# Fitting a nanobody to a DUF4224 protein

The surface this nanobody covers is formed mainly by the end of a helix, the loop that follows it and a second loop further along the chain. It mixes hydrophobic patches with polar and charged side chains, and belongs to a DUF4224 domain-containing protein from Comamonadaceae.

Target sequence: MSDLTLSPDEIAAITGYRSSTRQLNQLHARGFVRAYIGPRGVVLERAHYEAVCRGEYDKRPERKAANLDFLRVGRSVA

Starting nanobody: QVQLQESGGGLVQAGGSLRLSCKASGIDISDHLMTWYRQAPGKERELVALISTGGAIYTVDSVKGRFTISRDNVQNTVYLEMNNLKPEDTAVYYCNARGLFSPPEYWGQGTQVTVSS

This is the structural model for those sequences.
């Protein structure tokens, strides 16, 4: 689990803050759109961090066609 | 029920301007990361700009200085002011909201922006 996400020490080092709110605000401002606050503080996926650092930004998550079709059908009928 | 409704798209000449709006219902945008994405035909979706819950703004280099994201927490609406539009800005523009504490994510249906040369 921790190998998939950056450690609290890594988050503090890259943001320069200890406050989860300030950490998250800075991460979002740098394009880390997938960062959020979990039970143990800010969660940032290592793959996402690396992709943003290479200039590869997060893309719209591909939703399964069945899930999207289900939602559209329900909304259309209503 | 959460809905994000984009508006303000259309056909515009190169060098022109448009202002996109994303009106939210069912969530409070002040508690969400609000992001504009775009997707041109045959291309992968790309981030354009975002505004964090703390008001911090990120804009990708290709539109920096031309596009401005803002929000109105009273109207529960996020805006994308697009100036000096170029044909390469032609895309469907999508509004996205992400919560702070979990990855629930909401998308609008998109609004078409077409920039003619």
């Amino acid at each position: 689990m921790s190998d998939l996400t950056l450690s609290p020490d890594e988050i503090a080092a890259i943001t320069g803050y200890r406050s989860s709110t300030r950490q998250l605000n800075q991460l979002h401002a740098r394009g880390f759109v997938r960062a959020y606050i979990g039970p143990r503080g800010v969660v940032l996926e290592r793959a996402h961090y690396e992709a943003v650092c290479r200039g590869e930004y997060d893309k719209r998550p591909e939703r399964k066609a069945a899930n999207l079709d289900f939602l559209r059908v329900g909304r259309s009928v209503a | 029920q959460v809905q994000l409704q984009e508006s303000g798209g259309g056909l515009v000449q190169a060098g022109g301007s448009l202002r996109l709006s994303c009106k939210a219902s069912g969530i409070d945008i002040s508690d969400h990361l609000m992001t504009w994405y775009r997707q041109a035909p045959g291309k992968e979706r790309e981030l354009v700009a975002l505004i964090s819950t703390g008001g911090a703004i990120y804009t990708v280099d290709s539109v920096k200085g031309r596009f401005t994201i803002s929000r109105d927490n009273v109207q529960n609406t996020v805006y994308l002011e697009m100036n000096n539009l170029k044909p390469e800005d032609t895309a469907v523009y999508y509004c996205n909201a992400r919560g702070l504490f979990s990855p629930p994510e909401y998308w609008g249906q998109g609004t078409q922006v077409t920039v003619s040369s």

At the start, the binder's CDR2 lies along target residues Asn25 to Gly31, while its CDR3 reaches target Leu24, Arg34, Ile37 and Asp58. Numbering runs sequentially along each chain and follows no antibody scheme.

Every structure here is computed, and every binding outcome is inferred from those models, with nothing measured. Each variant is compared with the parent, meaning the best design so far.

## 1. Position 56

Would threonine in place of Ala56 make the binder better? Probably not; the prediction is worse. In the parent, this CDR2 alanine rests against target Ala29, whereas the variant cannot be placed reliably on the target. Two alanines can approach closely, so there may be too little room for threonine's branched side chain.

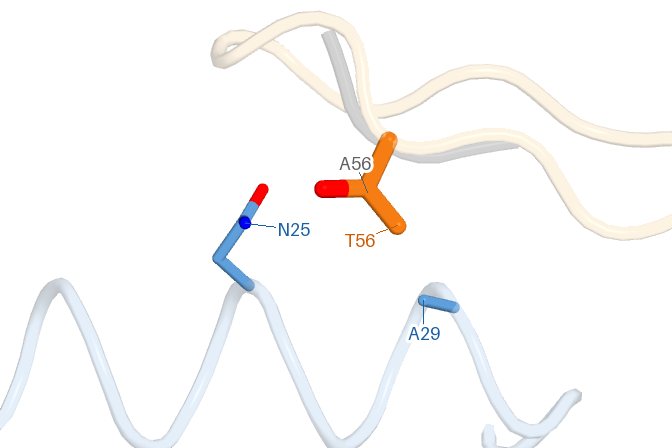
Threonine (orange) in place of binder Ala56 (gray), beside target Asn25 and Ala29 (blue). Here and below, any dashes link polar atoms that lie close in one sampled model; the text counts only contacts that most of the models share.

## 2. Position 98

How does aspartate in place of Arg98 alter the way the binder recognises the target? Predicted recognition worsens. This CDR3 arginine forms a salt bridge with target Asp58, although it also lies near the like-charged target Arg34. With aspartate, no dependable complex emerges. Reversing the charge might suit Arg34, but it plausibly turns attraction to Asp58 into repulsion and shortens the side chain's reach.

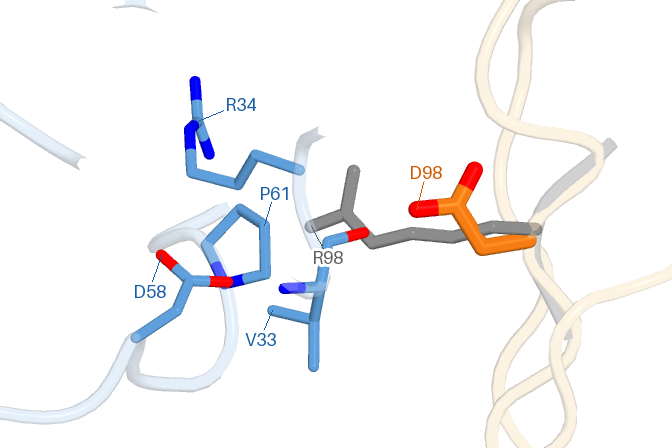
Aspartate in place of binder Arg98, with target Val33, Arg34, Asp58 and Pro61.

## 3. Position 101

Would aspartate in place of Phe101 help or hurt the interaction with the target? It is predicted to hurt. The parent's CDR3 ring lies against target Ile37, while the variant's position on the target is uncertain. A small, charged group that prefers water is probably a poor partner for that hydrophobic side chain.

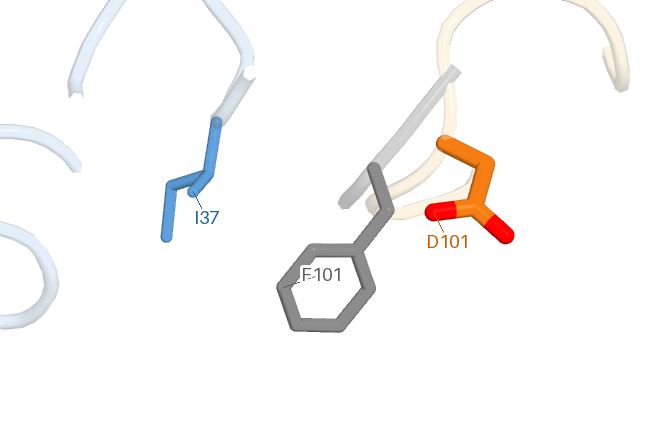
Aspartate in place of binder Phe101, beside target Ile37.

## 4. Position 98

How does tryptophan in place of Arg98 look for binding? Poor; modelled binding deteriorates, and no clear arrangement is found. Tryptophan offers a broad surface but cannot reproduce the salt bridge to target Asp58. Taken with the aspartate result, this suggests that the site favors a flexible, positively charged side chain, and that bulk is no substitute.

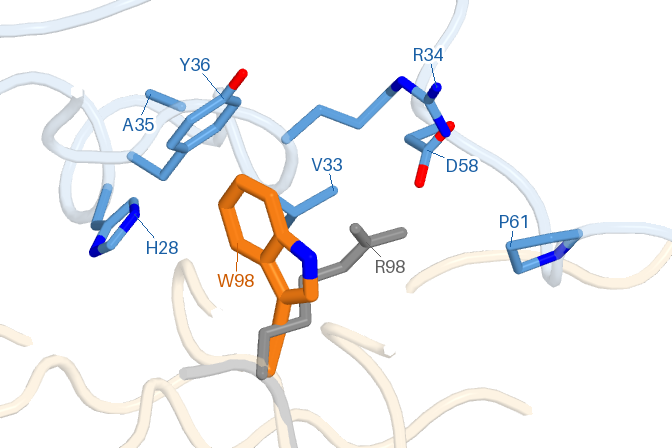
Tryptophan in place of binder Arg98, among target residues including Val33, Arg34, Tyr36 and Asp58.

## 5. Positions 54 and 106

Would a variant with tyrosine in place of Gly54 and aspartate in place of Tyr106 outcompete the parent for the target? No, it is expected to lose. Gly54 in CDR2 makes a backbone hydrogen bond to target Asn25, while Tyr106 in CDR3 has no consistent target contact. The variant does not dock convincingly. The new ring might crowd the helix, or the aspartate might unsettle CDR3, but their effects cannot be separated.

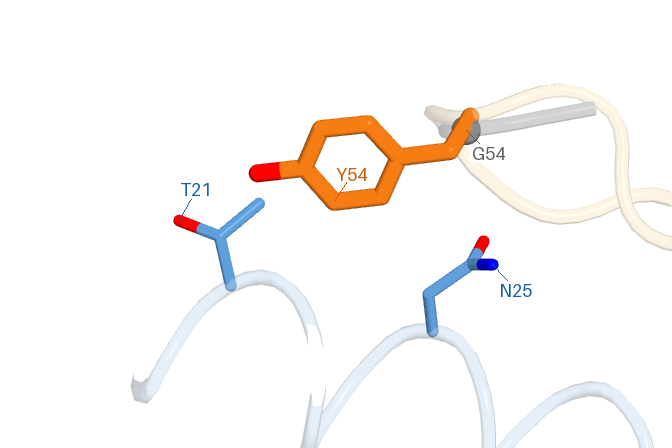
Tyrosine in place of binder Gly54, near target Thr21 and Asn25.

## 6. Positions 29 and 98

Rank valine in place of Ile29, together with glutamine in place of Arg98, against the parent: which binds more strongly? The parent is predicted to. Binder Ile29, in CDR1, makes no lasting target contact, and neutral glutamine cannot keep the salt bridge to target Asp58. The variant's placement is unresolved. Losing arginine fits the earlier results as an explanation, though the valine may contribute.

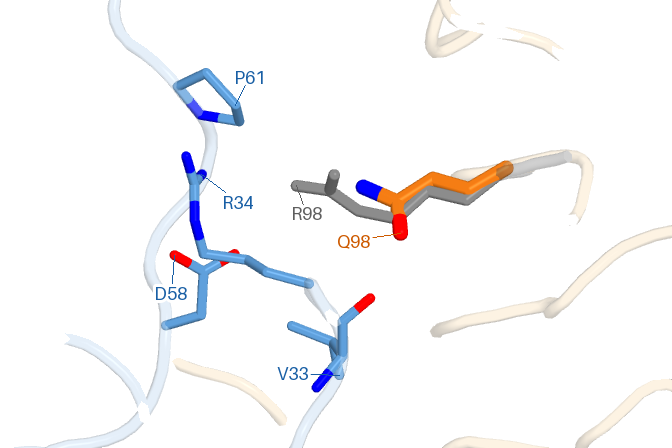
Glutamine in place of binder Arg98, with target Val33, Arg34, Asp58 and Pro61.

## 7. Positions 54 and 101

Would leucine in place of Gly54 and histidine in place of Phe101 make the binder better? Probably, yes; the prediction improves, and this variant becomes the parent. Leucine packs against target Asn25, replacing glycine's backbone hydrogen bond. Histidine keeps the contact with target Ile37, perhaps because it offers a flat ring, as aspartate does not. The binder also shifts on the target, and neither edit can take the credit alone.

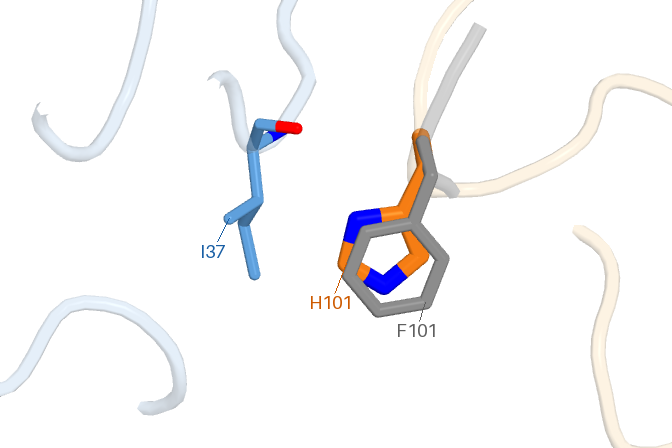
Histidine in place of binder Phe101, beside target Ile37.

## 8. Positions 58 and 100

How do glutamate in place of Tyr58 and isoleucine in place of Leu100 alter recognition of the target? Computed recognition worsens. Binder Tyr58, in CDR2, covers target Ala29, Arg30 and Gly31. Binder Leu100, in CDR3, touches target Leu24 and shares a backbone-to-backbone hydrogen bond with target Ile37. The variant yields no trustworthy complex. Losing the broad tyrosine ring is a plausible cause, but this pair alone cannot establish it.

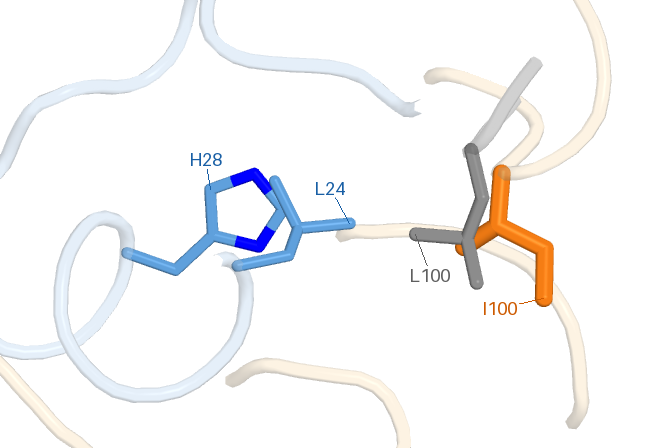
Isoleucine in place of binder Leu100, near target Leu24 and His28.

## 9. Position 58

Would glutamine in place of Tyr58 help or hurt the interaction? Hurt, according to the prediction. Where tyrosine lies across the end of the helix, glutamine only grazes target Ala29, Arg30 and Tyr57. Elsewhere, binder Leu47 loses its packing against target Val33, as does binder Leu50 against target His28, and binder Arg98 moves from target Arg34 to Val33. The ring therefore seems to help seat the wider interface.

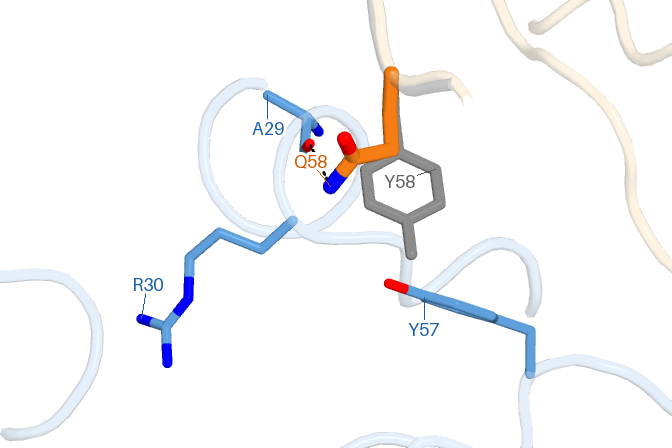
Glutamine in place of binder Tyr58, with target Ala29, Arg30 and Tyr57.

## 10. Position 56

How does threonine in place of Ala56 look for binding, now that the parent carries Leu54 and His101? Poor; predicted binding deteriorates again. Alanine still meets target Ala29 in this parent, and threonine again leaves the docking uncertain. The same result in two backgrounds strengthens the inference that space here is tight.

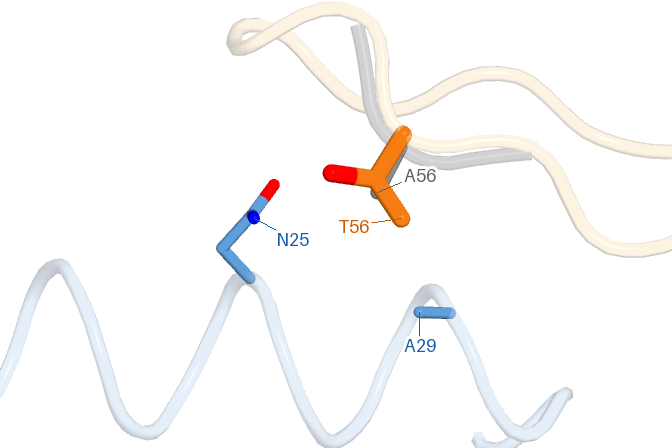
Threonine in place of binder Ala56, near target Asn25 and Ala29.

## 11. Position 54

Would a variant with isoleucine in place of Leu54 outcompete the parent? No, the models suggest it would lose. Leucine leans on target Asn25, but its isomer gives no settled complex. Since the two match in size, shape is the likely issue: isoleucine branches closer to the backbone, which may restrict how this loop meets the helix.

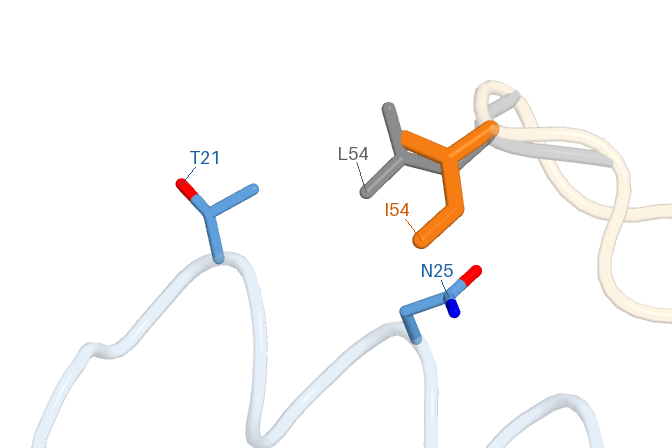
Isoleucine in place of binder Leu54, near target Thr21 and Asn25.

## 12. Position 52

Rank arginine in place of Ser52 against the parent: which binds more strongly? The parent, by a large predicted margin. This small CDR2 serine forms a hydrogen bond with target Asn25, and the variant has no reliable fit. Arginine can also donate hydrogen bonds, but it is probably much too long for a position so close to the helix.

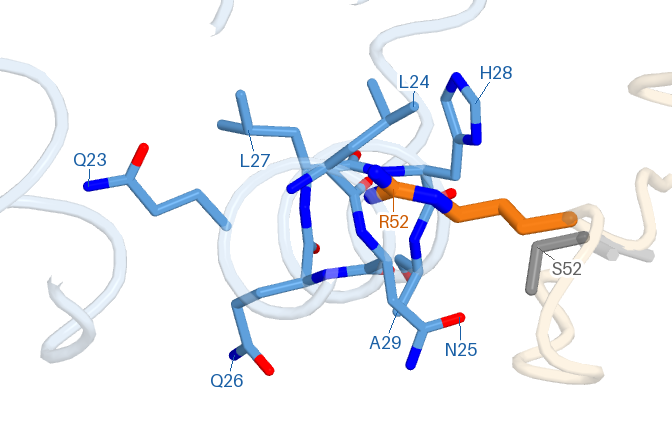
Arginine in place of binder Ser52, beside the target stretch from Gln23 to Ala29.

## 13. Positions 100 and 102

Would aspartate in place of Leu100 and tyrosine in place of Ser102 make the binder better? Probably not; the prediction is far worse. In the parent, Leu100 meets target Leu24 and bonds to the backbone of target Ile37, while Ser102 sits against target Tyr36. How the variant would sit is unclear. A charge beside Leu24 and extra bulk beside Tyr36 could each disturb CDR3.

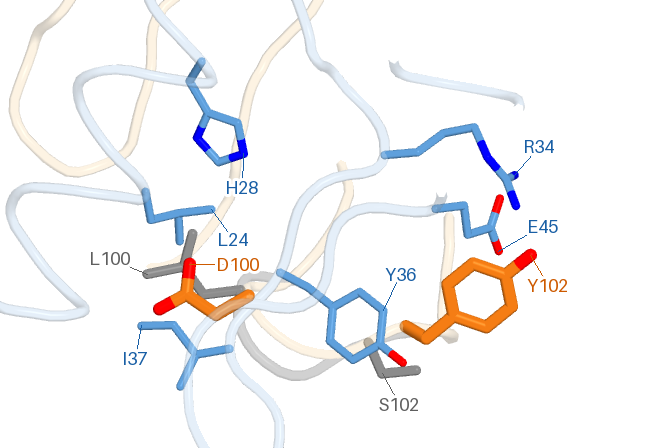
Aspartate in place of binder Leu100 and tyrosine in place of binder Ser102, with target residues including Leu24, Tyr36 and Ile37.

## 14. Position 100

How does isoleucine in place of Leu100, on its own, alter recognition of the target? Predicted recognition improves, and the edit is carried forward. Isoleucine keeps both the packing against target Leu24 and the backbone bond with target Ile37, so the contacts do not explain the gain. Its preference for an extended backbone might steady that bond. The result also points to the glutamate as the likely liability in variant 8.

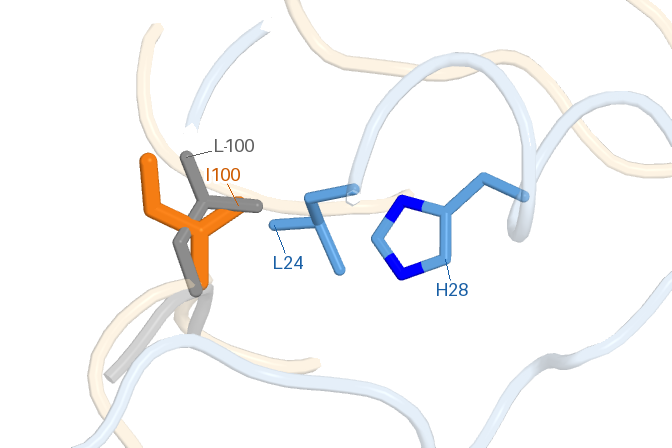
Isoleucine in place of binder Leu100, with target Leu24 and His28.

## 15. Positions 99 and 104

Would serine in place of Gly99 and alanine in place of Pro104 help or hurt the interaction? They are predicted to help, and both join the parent. Binder position 99 only brushes target Tyr36 before and after, and position 104 has no regular contact in either form. Binder Arg98 gains packing against target Val33, while binder Ala56, Tyr58 and His101 lose theirs against target Ala29, Arg30 and Ile37, respectively. These changes do not readily explain the benefit; either edit might reshape CDR3.

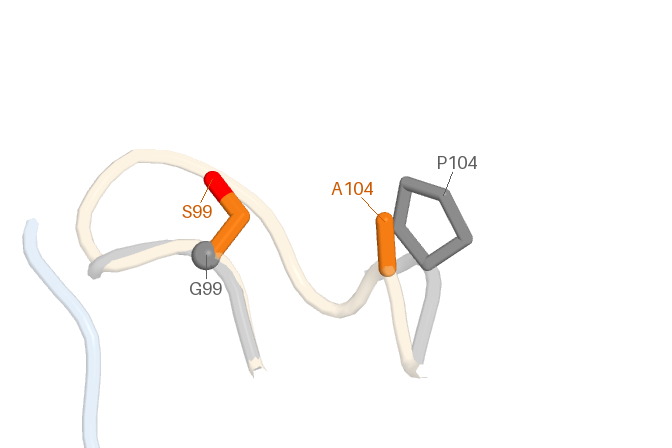
Serine in place of binder Gly99 and alanine in place of binder Pro104, with no target residue near enough to be drawn.

## 16. Position 50

How does serine in place of Leu50 look for binding? Promising: computed binding improves, and the edit is kept. In the parent, this CDR2 leucine only skims target His28, Gly31 and Val33, and serine stays in light contact with His28 and Val33. Binder Ala56 and Tyr58 regain their packing against target Ala29 and Arg30, while binder Arg98 gives up target Val33. A smaller side chain may let CDR2 settle closer to the helix.

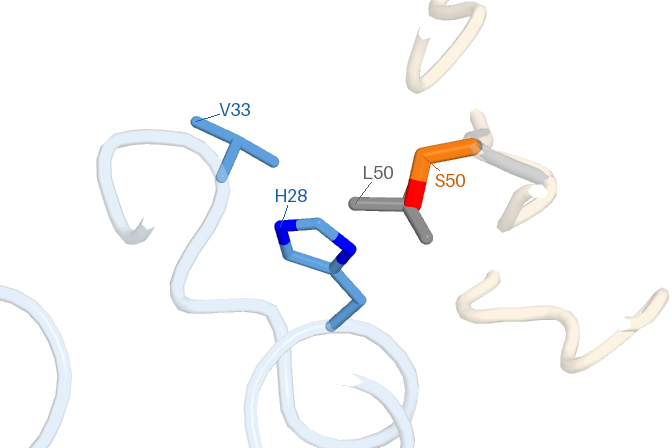
Serine in place of binder Leu50, beside target His28 and Val33.

## The resulting design

Variant 16 is the best overall, predicted to be far better than the start and modelled with a confident interface. It carries Ser50, Leu54, Ser99, Ile100, His101 and Ala104.

Final sequence: QVQLQESGGGLVQAGGSLRLSCKASGIDISDHLMTWYRQAPGKERELVASISTLGAIYTVDSVKGRFTISRDNVQNTVYLEMNNLKPEDTAVYYCNARSIHSPAEYWGQGTQVTVSS

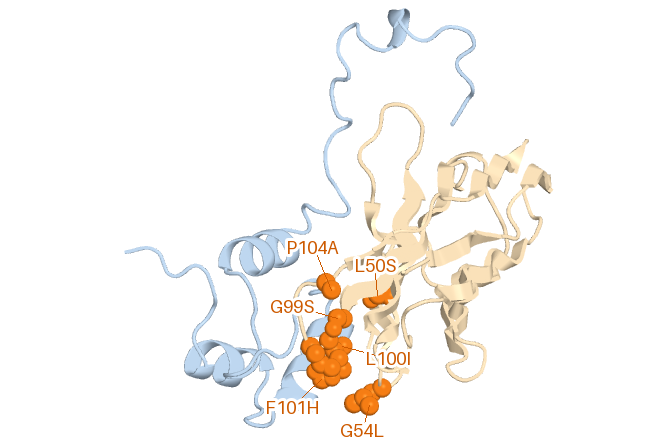
The whole final complex, with the target pale blue, the binder pale orange and the side chains that differ from the start as orange spheres.

## What this target wants from a binder

Along the helix, the predictions favor a close-fitting CDR2. Small binder residues suit the tight spots: Ser52 bonds to target Asn25 and touches His28, and Ala56 meets target Ala29. On either side, binder Leu54 rests on target Asn25, and the aromatic Tyr58 covers target Ala29 to Gly31 and hydrogen-bonds to target Tyr57. Serine is preferred to leucine at binder position 50. Binder Leu33 and Leu47, neither of them varied, give target Val33 hydrophobic cover.

In CDR3, the predictions favor isoleucine at 100, with its side chain on target Leu24 and its backbone bonded to target Ile37. They also favor keeping Arg98, although it ends up packed against target Arg34, so its original salt bridge may not be the whole explanation. Binder Pro103 rests on target Tyr36. Binder Leu54 with His101, and Ser99 with Ala104, show their gains only as pairs.

The models argue against threonine at binder position 56, isoleucine at 54, a long side chain at 52, removing the ring at 58, and aspartate at 98, 101 and possibly 100.